# Side-chain chemistry at an antibody interface with a DUF4258 protein

An acidic protein surface poses a problem of compensation: each carboxylate that a binder covers gives up water and needs a charge or hydrogen bond in return. The site considered here, on a DUF4258 domain-containing protein from Entotheonella, mixes many such groups with scattered hydrophobic side chains. The binder is an antibody Fv. All structures and binding effects described are computed, and none has been measured.

Target sequence: MQWPDWWEWELEISPHVEKRMGDRDFTEIDLRTMLENADAYRTDVVEGRWLIETQHRRNRWHVIVEPDPVESLLVVITAYPVDR

Starting design: VH: DVQLQESGPSLVKPSQTLSLTCSVTGDSESVRAWSWIRKFPGNRLEYMGYVRYDGGTYYNPSLKSRISITRDTSKNQYYLDLNSVTTEDTATYYCANRKRTYWGQGTLVTVSA VL: DIVLTQSPATLSVTPGNSVSLSCRASQSVGKFFHWYQQKSHESPRLLIKAASKRASGIPSRFSGSGSGTDFTLSINSVETEDFGMYFCQQSFMRPLTFGGGTKLEIK

Computed backbone of the complex, before any changes:
């Protein structure tokens, strides 16, 4: 699979995801692993955002990201498990 | 063309608060997060934290209870406050953008009685 | 915290010769890895981003390679202006961490 240029940008963590990690829903390494193991991506319903399809702990997960071209950062907006 | 410049006192007494300012000039729209990084004697670099244009912050856990990074967007100025300093906080302090492509000149702060 | 170990601590080289600097991470950082140069009395300057991409304005004699845990900065035909400190840095996980530096000096 060929990823967009922004796939290689440094991560930035949204306040929502900061809270989720503080609540121990997942760790920063879990987030990084989910992105590294991603098997598909597509545009999200919110313009400028992308939905990343992956797995975590044997569940399907979506990670929503938003590229920031001004700083060349990939902002992780949210991450959540989904049912198939 | 972004220029960053640190300013503040060069000498701070132990137990006081170290306060520094980063002034940003030039194409300030190309910088949306501002970091502080310090270099200790002996060439050890430490990433201290950043503040974003939207007010969000990140602080290195090693400094969490002592550090505050704030901004005044109307002045294009960004501030570091480090509380309760000791001689081990003696370092050259740099401001930089989040992606570290622009750096200030650095300012040496000595913590001494 | 991810620890970066640079080697050697000091590297002596005659101008015109080529050198390689090594940095090893305590865990994989993928390609979220960068190299900086700092000359005496100057601020750090970004040389290589994302393991292998030269930053704007950096001469082609500088190149980076590696991924995961083992990274190399190569300087082909060292010039006199290249002497100084070189630091590696990871941006995979916060806090961002730097290596201890390699001093490049004239032989």

Numbering runs sequentially along each chain. Binder residues are marked VH or VL, and the residues they contact are the target's. Each step is compared with the reference, the best design up to that point.

## VH p.Ala33Leu

VH Ala33, in CDR-H1, contacts Glu71 through a backbone hydrogen bond. Leucine here appears to improve predicted binding and joins the reference. It packs against Glu71 and Leu73, probably covering nonpolar surface beyond alanine's reach. Elsewhere, VL Ser91 gains a backbone hydrogen bond to target Arg32, while VH Arg32 and VH Arg52 lose some packing.

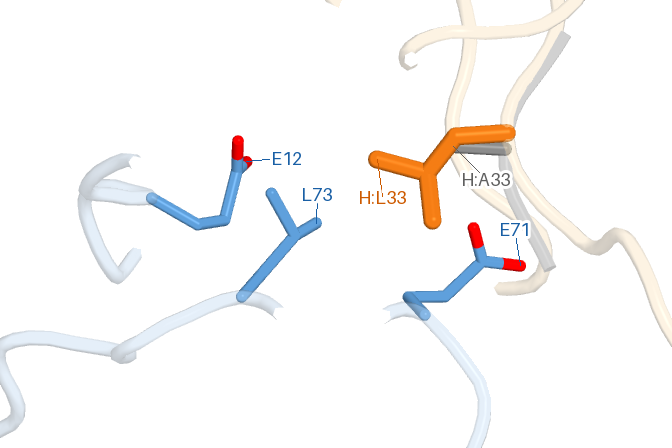
VH p.Ala33Leu beside target Glu12, Glu71 and Leu73, with the old side chain gray, the new one orange and target residues blue. These views use one predicted model apiece and draw its polar contacts as dashes; only those that persist from model to model count as bonds in the text.

## VH p.Tyr50Trp

VH Tyr50, in CDR-H2, packs against Glu12 and hydrogen-bonds to it. Tryptophan greatly weakens predicted affinity. The variant cannot be placed reliably on the target, so any explanation is tentative, but the bulkier indole may be unable to reproduce the hydroxyl's bond.

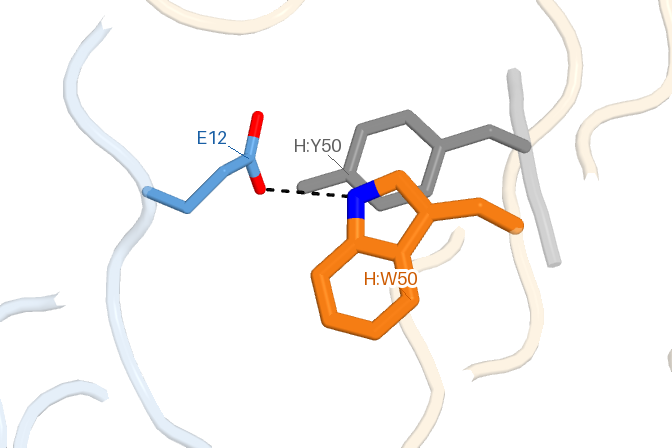
VH p.Tyr50Trp with target Glu12.

## VH p.Arg32Lys

VH Arg32, in CDR-H1, forms a salt bridge with Asp68, rests against Val70 and makes a backbone hydrogen bond to Glu71. In modelled binding, the lysine variant falls far below the reference. Lysine still contacts Val70 and Glu71, but the salt bridge disappears, as do the contacts of VL Phe32 and VL Ser91 with target Arg32. Arginine's reach and shape seem to matter beyond its charge.

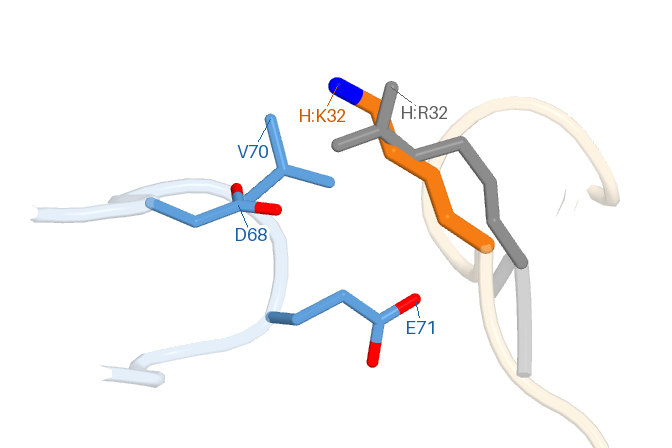
VH p.Arg32Lys with target Asp68, Val70 and Glu71.

## VH p.Arg98Ile

VH Arg98, in CDR-H3, pairs with Glu10 and Glu12, hydrogen-bonds to the Leu11 backbone and packs against Leu73. Isoleucine appears to impair predicted binding severely. It only grazes Glu10 and Glu71, and the likely cost is the loss of a charged group that tied several target residues together.

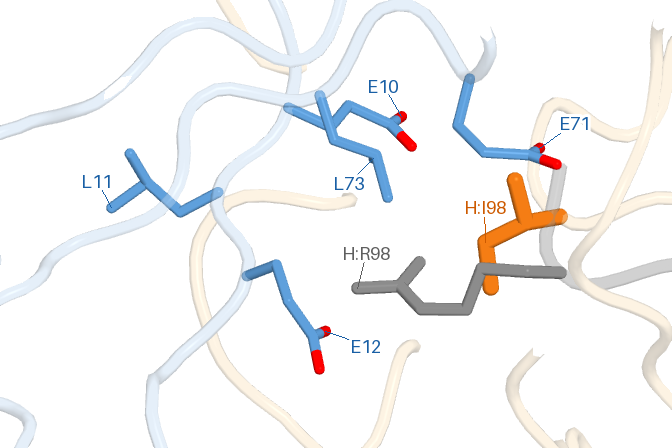
VH p.Arg98Ile with target Glu10, Leu11, Glu12, Glu71 and Leu73.

## VH p.Arg32Tyr

Tyrosine replaces the VH arginine that contacts Asp68, Val70 and Glu71. Predicted affinity drops sharply, and no dependable pose emerges. A rigid, neutral ring is presumably a poor substitute for a flexible cation beside this acidic loop.

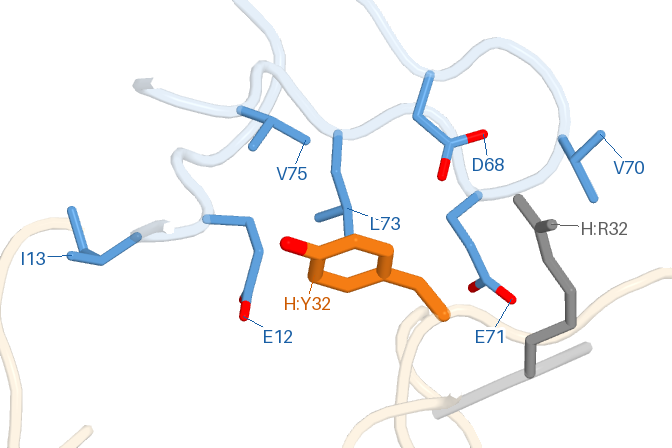
VH p.Arg32Tyr laid onto the earlier design's pose, near target Asp68, Val70, Glu71 and Leu73.

## VH p.Arg100Lys

VH Arg100, in CDR-H3, forms a salt bridge with Glu10. The lysine variant's computed binding greatly underperforms the reference, and its position on the target is uncertain. Since charge is conserved, the difference may lie in arginine's longer reach and flat guanidinium group, which suits pairing with a carboxylate.

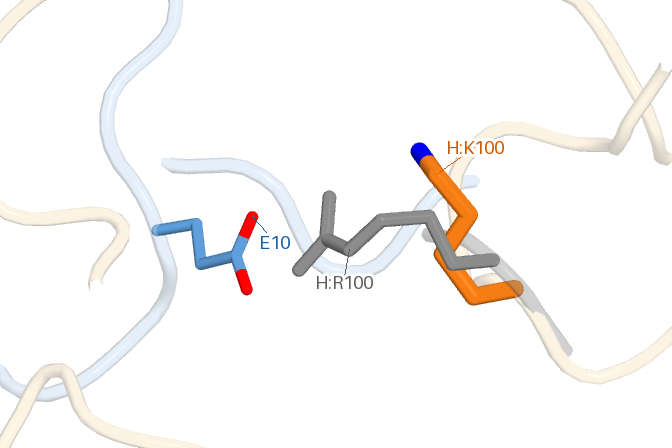
VH p.Arg100Lys laid onto the earlier design's pose, with target Glu10.

## VL p.Arg94Gln

VL Arg94, in CDR-L3, forms salt bridges with Glu18 and Glu28, packs against Ile13 and makes a backbone hydrogen bond to Glu28. Glutamine is predicted to impair binding severely, leaving no trustworthy model of the complex. Its amide can donate hydrogen bonds but probably cannot compensate the neighbouring negative charges.

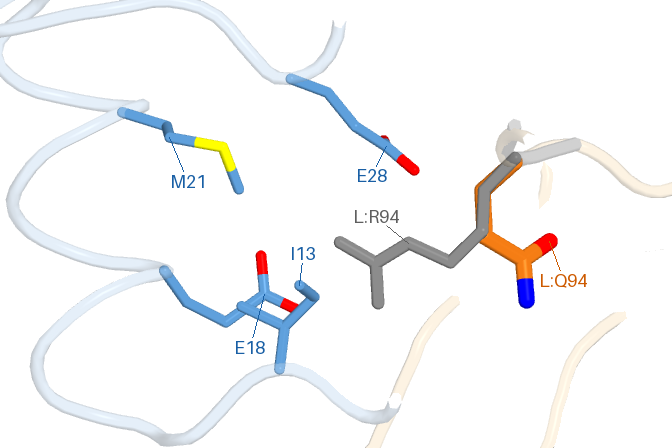
VL p.Arg94Gln laid onto the earlier design's pose, with target Ile13, Glu18, Met21 and Glu28.

## VL p.Arg94Ser

Serine replaces the same VL arginine between Glu18 and Glu28. It greatly weakens expected affinity, again without a reliable pose. Together with glutamine, it suggests that polarity is insufficient here and that a long, positive side chain is needed.

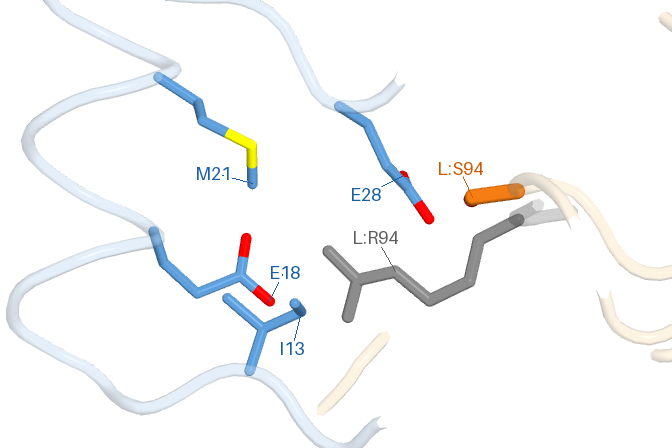
VL p.Arg94Ser laid onto the earlier design's pose, with target Ile13, Glu18, Met21 and Glu28.

## VL p.Met93Leu

VL Met93, in CDR-L3, lies against the helical residues Glu28 and Ile29. The leucine variant outperforms the reference in predicted binding and replaces it. Leucine touches the same residues, so the contacts do not explain the gain. Its compact, less flexible side chain may simply fit better.

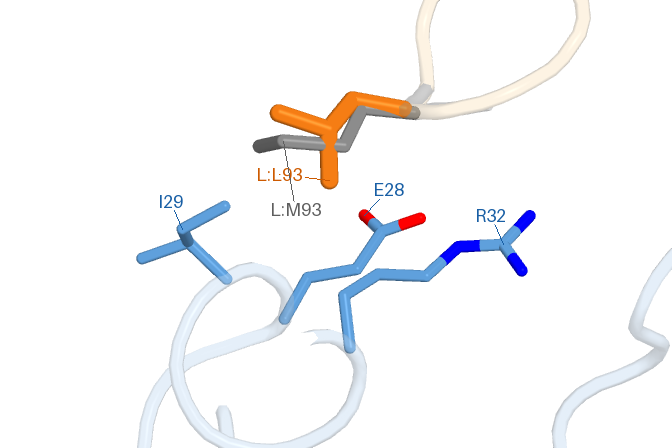
VL p.Met93Leu with target Glu28, Ile29 and Arg32.

## VL p.Ser91Lys

VL Ser91, in CDR-L3, packs against and hydrogen-bonds to Glu10, while its backbone bonds to target Arg32. Lysine appears to impair modelled binding. It bonds to the Glu8 backbone and still packs against Glu10, but forms no salt bridge there. The VH contacts also shift: VH Tyr50 loses Glu12, VH Leu33 loses Leu73, and VH Arg52 gains Glu18. The longer side chain may displace the interface.

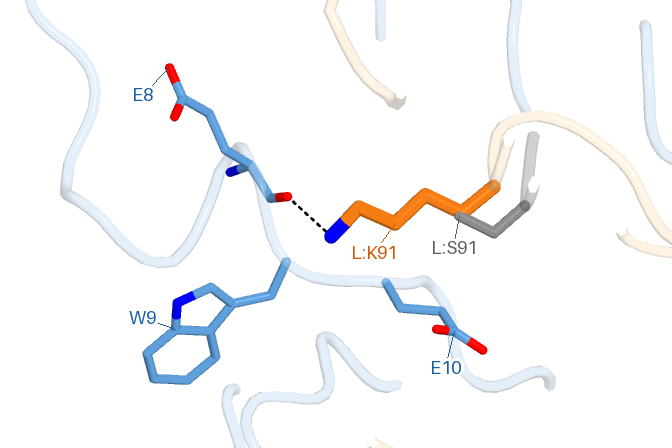
VL p.Ser91Lys with target Glu8, Trp9 and Glu10.

## VH p.Val31Ser

VH Val31, in CDR-H1, makes only glancing contact with Glu71. Serine leaves predicted affinity about as it is and is not retained. It does hydrogen-bond to Glu71, but at the interface's edge such a bond may merely replace one with water.

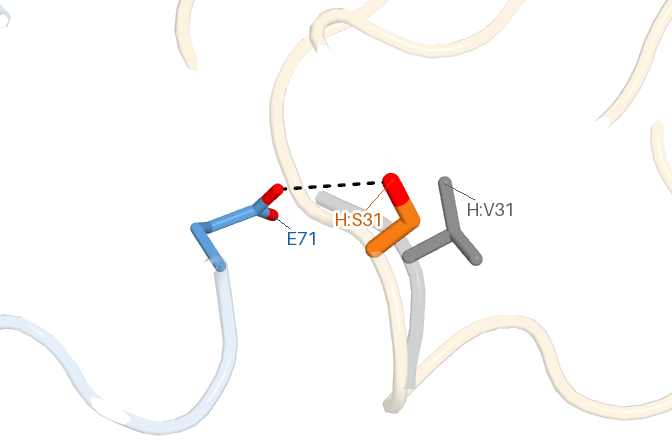
VH p.Val31Ser with target Glu71.

## VL p.Phe32Arg

VL Phe32, in CDR-L1, packs against Glu10 and target Arg32. The arginine variant's computed binding underperforms the reference. The new side chain bonds to the backbones of Trp7 and Trp9 and touches Leu11, but both it and VL Arg94 now lie close to target Arg32. Repulsion is a plausible cost, alongside the lost contacts of VH Tyr50 with Glu12 and VH Leu33 with Leu73.

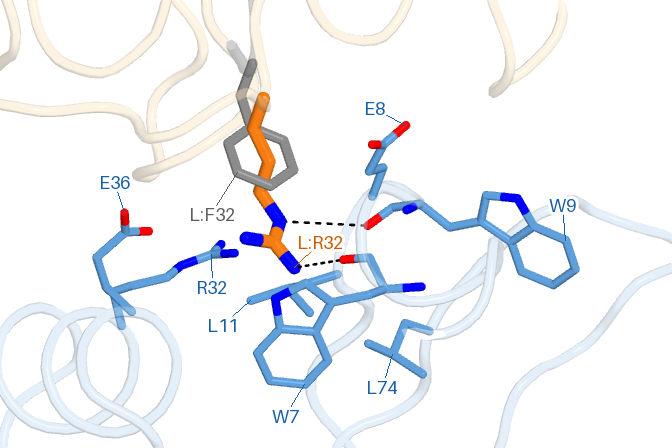
VL p.Phe32Arg near target Trp7, Trp9, Leu11 and Arg32.

## VL p.Leu93Phe

VL Leu93 packs against Glu28 and Ile29. Phenylalanine appears to impair predicted binding severely. It keeps these contacts, but VL Ser91 loses its backbone bond to target Arg32. The ring may be too bulky for the loop to sit as before, although the contacts hardly account for so large a loss.

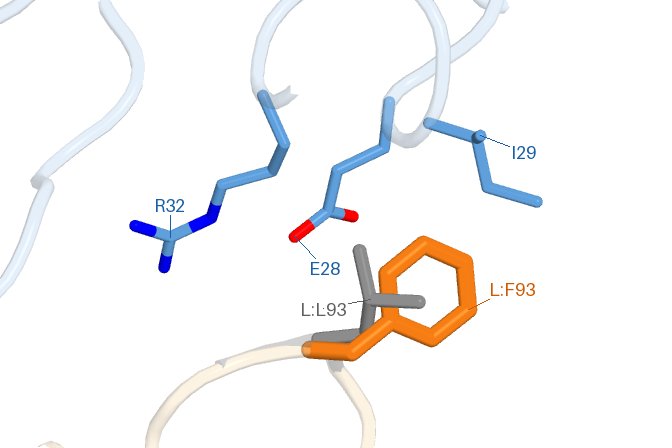
VL p.Leu93Phe with target Glu28, Ile29 and Arg32.

## VH p.Arg32Tyr with VL Leu93 present

In the current reference model, VH Arg32 packs against Val70 and Glu71 and makes a backbone bond to Glu71, with no Asp68 salt bridge apparent. Tyrosine greatly weakens predicted affinity in this background too. Its ring lies against Glu12, Glu71 and Leu73, the backbone bond is lost, and VH Leu33 no longer packs against Glu71. Arginine's advantage therefore probably includes its fit along this loop.

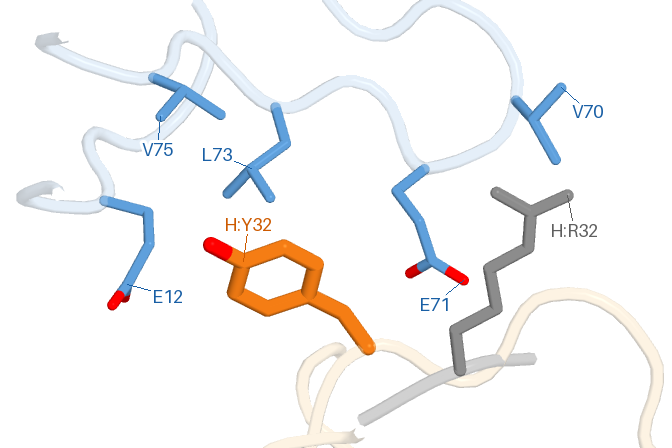
VH p.Arg32Tyr with target Glu12, Val70, Glu71, Leu73 and Val75.

## VL p.Leu93Lys

Lysine replaces the VL leucine resting on Glu28 and Ile29. The variant's expected binding falls far below the reference. Lysine touches Ile29 without pairing with Glu28, and VH Leu33 loses Leu73. Taken with methionine and phenylalanine, this points to a position suited to a compact aliphatic group.

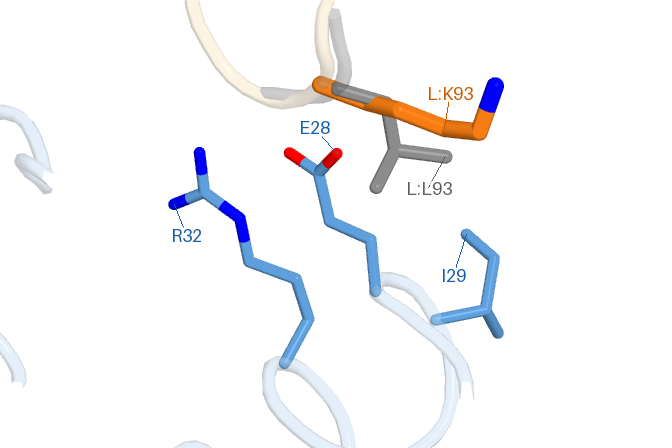
VL p.Leu93Lys with target Glu28, Ile29 and Arg32.

## VL p.Phe92Tyr

VL Phe92, in CDR-L3, packs against Ile29 and target Arg32 and makes a backbone bond to the latter. Tyrosine is predicted to improve binding and enters the reference. It preserves the Arg32 contacts and exchanges Ile29 for Glu36, with which it packs and hydrogen-bonds. The added hydroxyl probably explains the gain, reaching a carboxylate while the ring stays against the arginine.

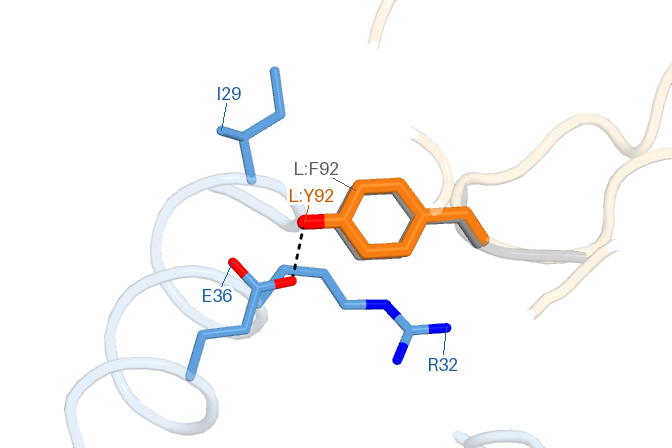
VL p.Phe92Tyr with target Ile29, Arg32 and Glu36.

## VH p.Tyr58His

VH Tyr58, in CDR-H2, only brushes Glu18. Histidine leaves modelled affinity essentially unchanged and is not carried forward. It is similarly peripheral, and a new contact between VH Arg52 and Pro15 brings no evident benefit.

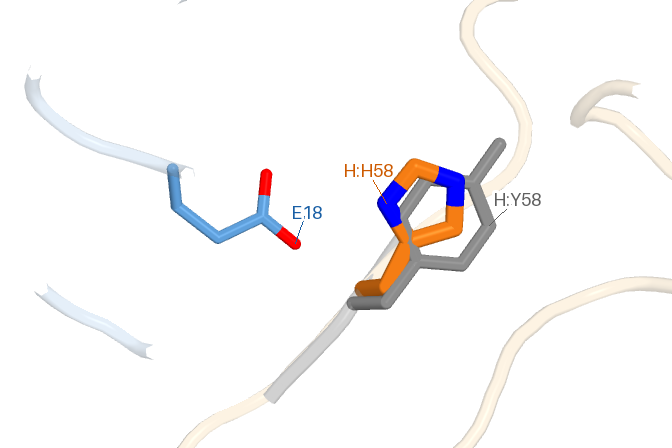
VH p.Tyr58His with target Glu18.

## The resulting design

The best design combines VH p.Ala33Leu, VL p.Met93Leu and VL p.Phe92Tyr. Its predicted binding is far better than that of the starting design, and its interface is modelled with confidence.

Final design: VH: DVQLQESGPSLVKPSQTLSLTCSVTGDSESVRLWSWIRKFPGNRLEYMGYVRYDGGTYYNPSLKSRISITRDTSKNQYYLDLNSVTTEDTATYYCANRKRTYWGQGTLVTVSA VL: DIVLTQSPATLSVTPGNSVSLSCRASQSVGKFFHWYQQKSHESPRLLIKAASKRASGIPSRFSGSGSGTDFTLSINSVETEDFGMYFCQQSYLRPLTFGGGTKLEIK

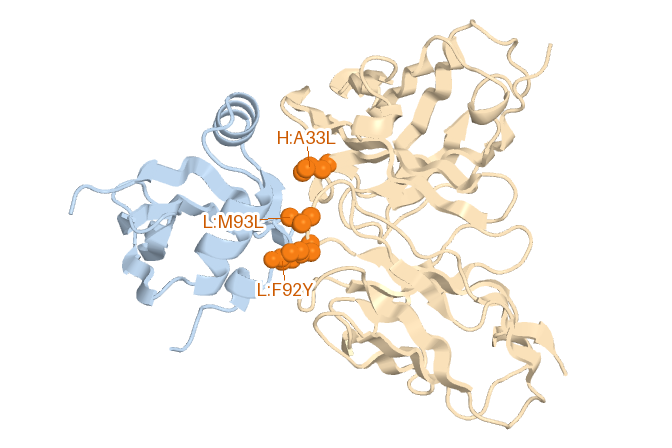
The final complex, with the target pale blue, the binder pale orange and side chains that differ from the start as orange spheres.

## What the target asks of a binder

The predictions favor arginine facing the acidic clusters: VH Arg98 and VH Arg100 at Glu10, VL Arg94 between Glu18 and Glu28, and VH Arg32 along the stretch from Asp68 to Glu71. Glu12 is served by VH Arg98, VH Tyr50 and the untested VH Arg52.

Around these charges, the models prefer closely fitted neutral residues: leucine at VH 33 against Leu73, leucine at VL 93 against Ile29, and a small serine at VL 91 beside Glu10. Target Arg32 is best met by the rings of VL Phe32 and VL Tyr92, the latter also bonding to Glu36. The substitutions tried at VH 31 and VH 58 make little difference.

The predictions argue against removing the key arginines, even for lysine where it was tried, and against bulkier rings at VH 50 or VL 93. They also disfavor new positive charges at VL 32, VL 91 and VL 93. Acidic as this site is, a cation seems to help only where it can meet a carboxylate without disturbing the surrounding fit.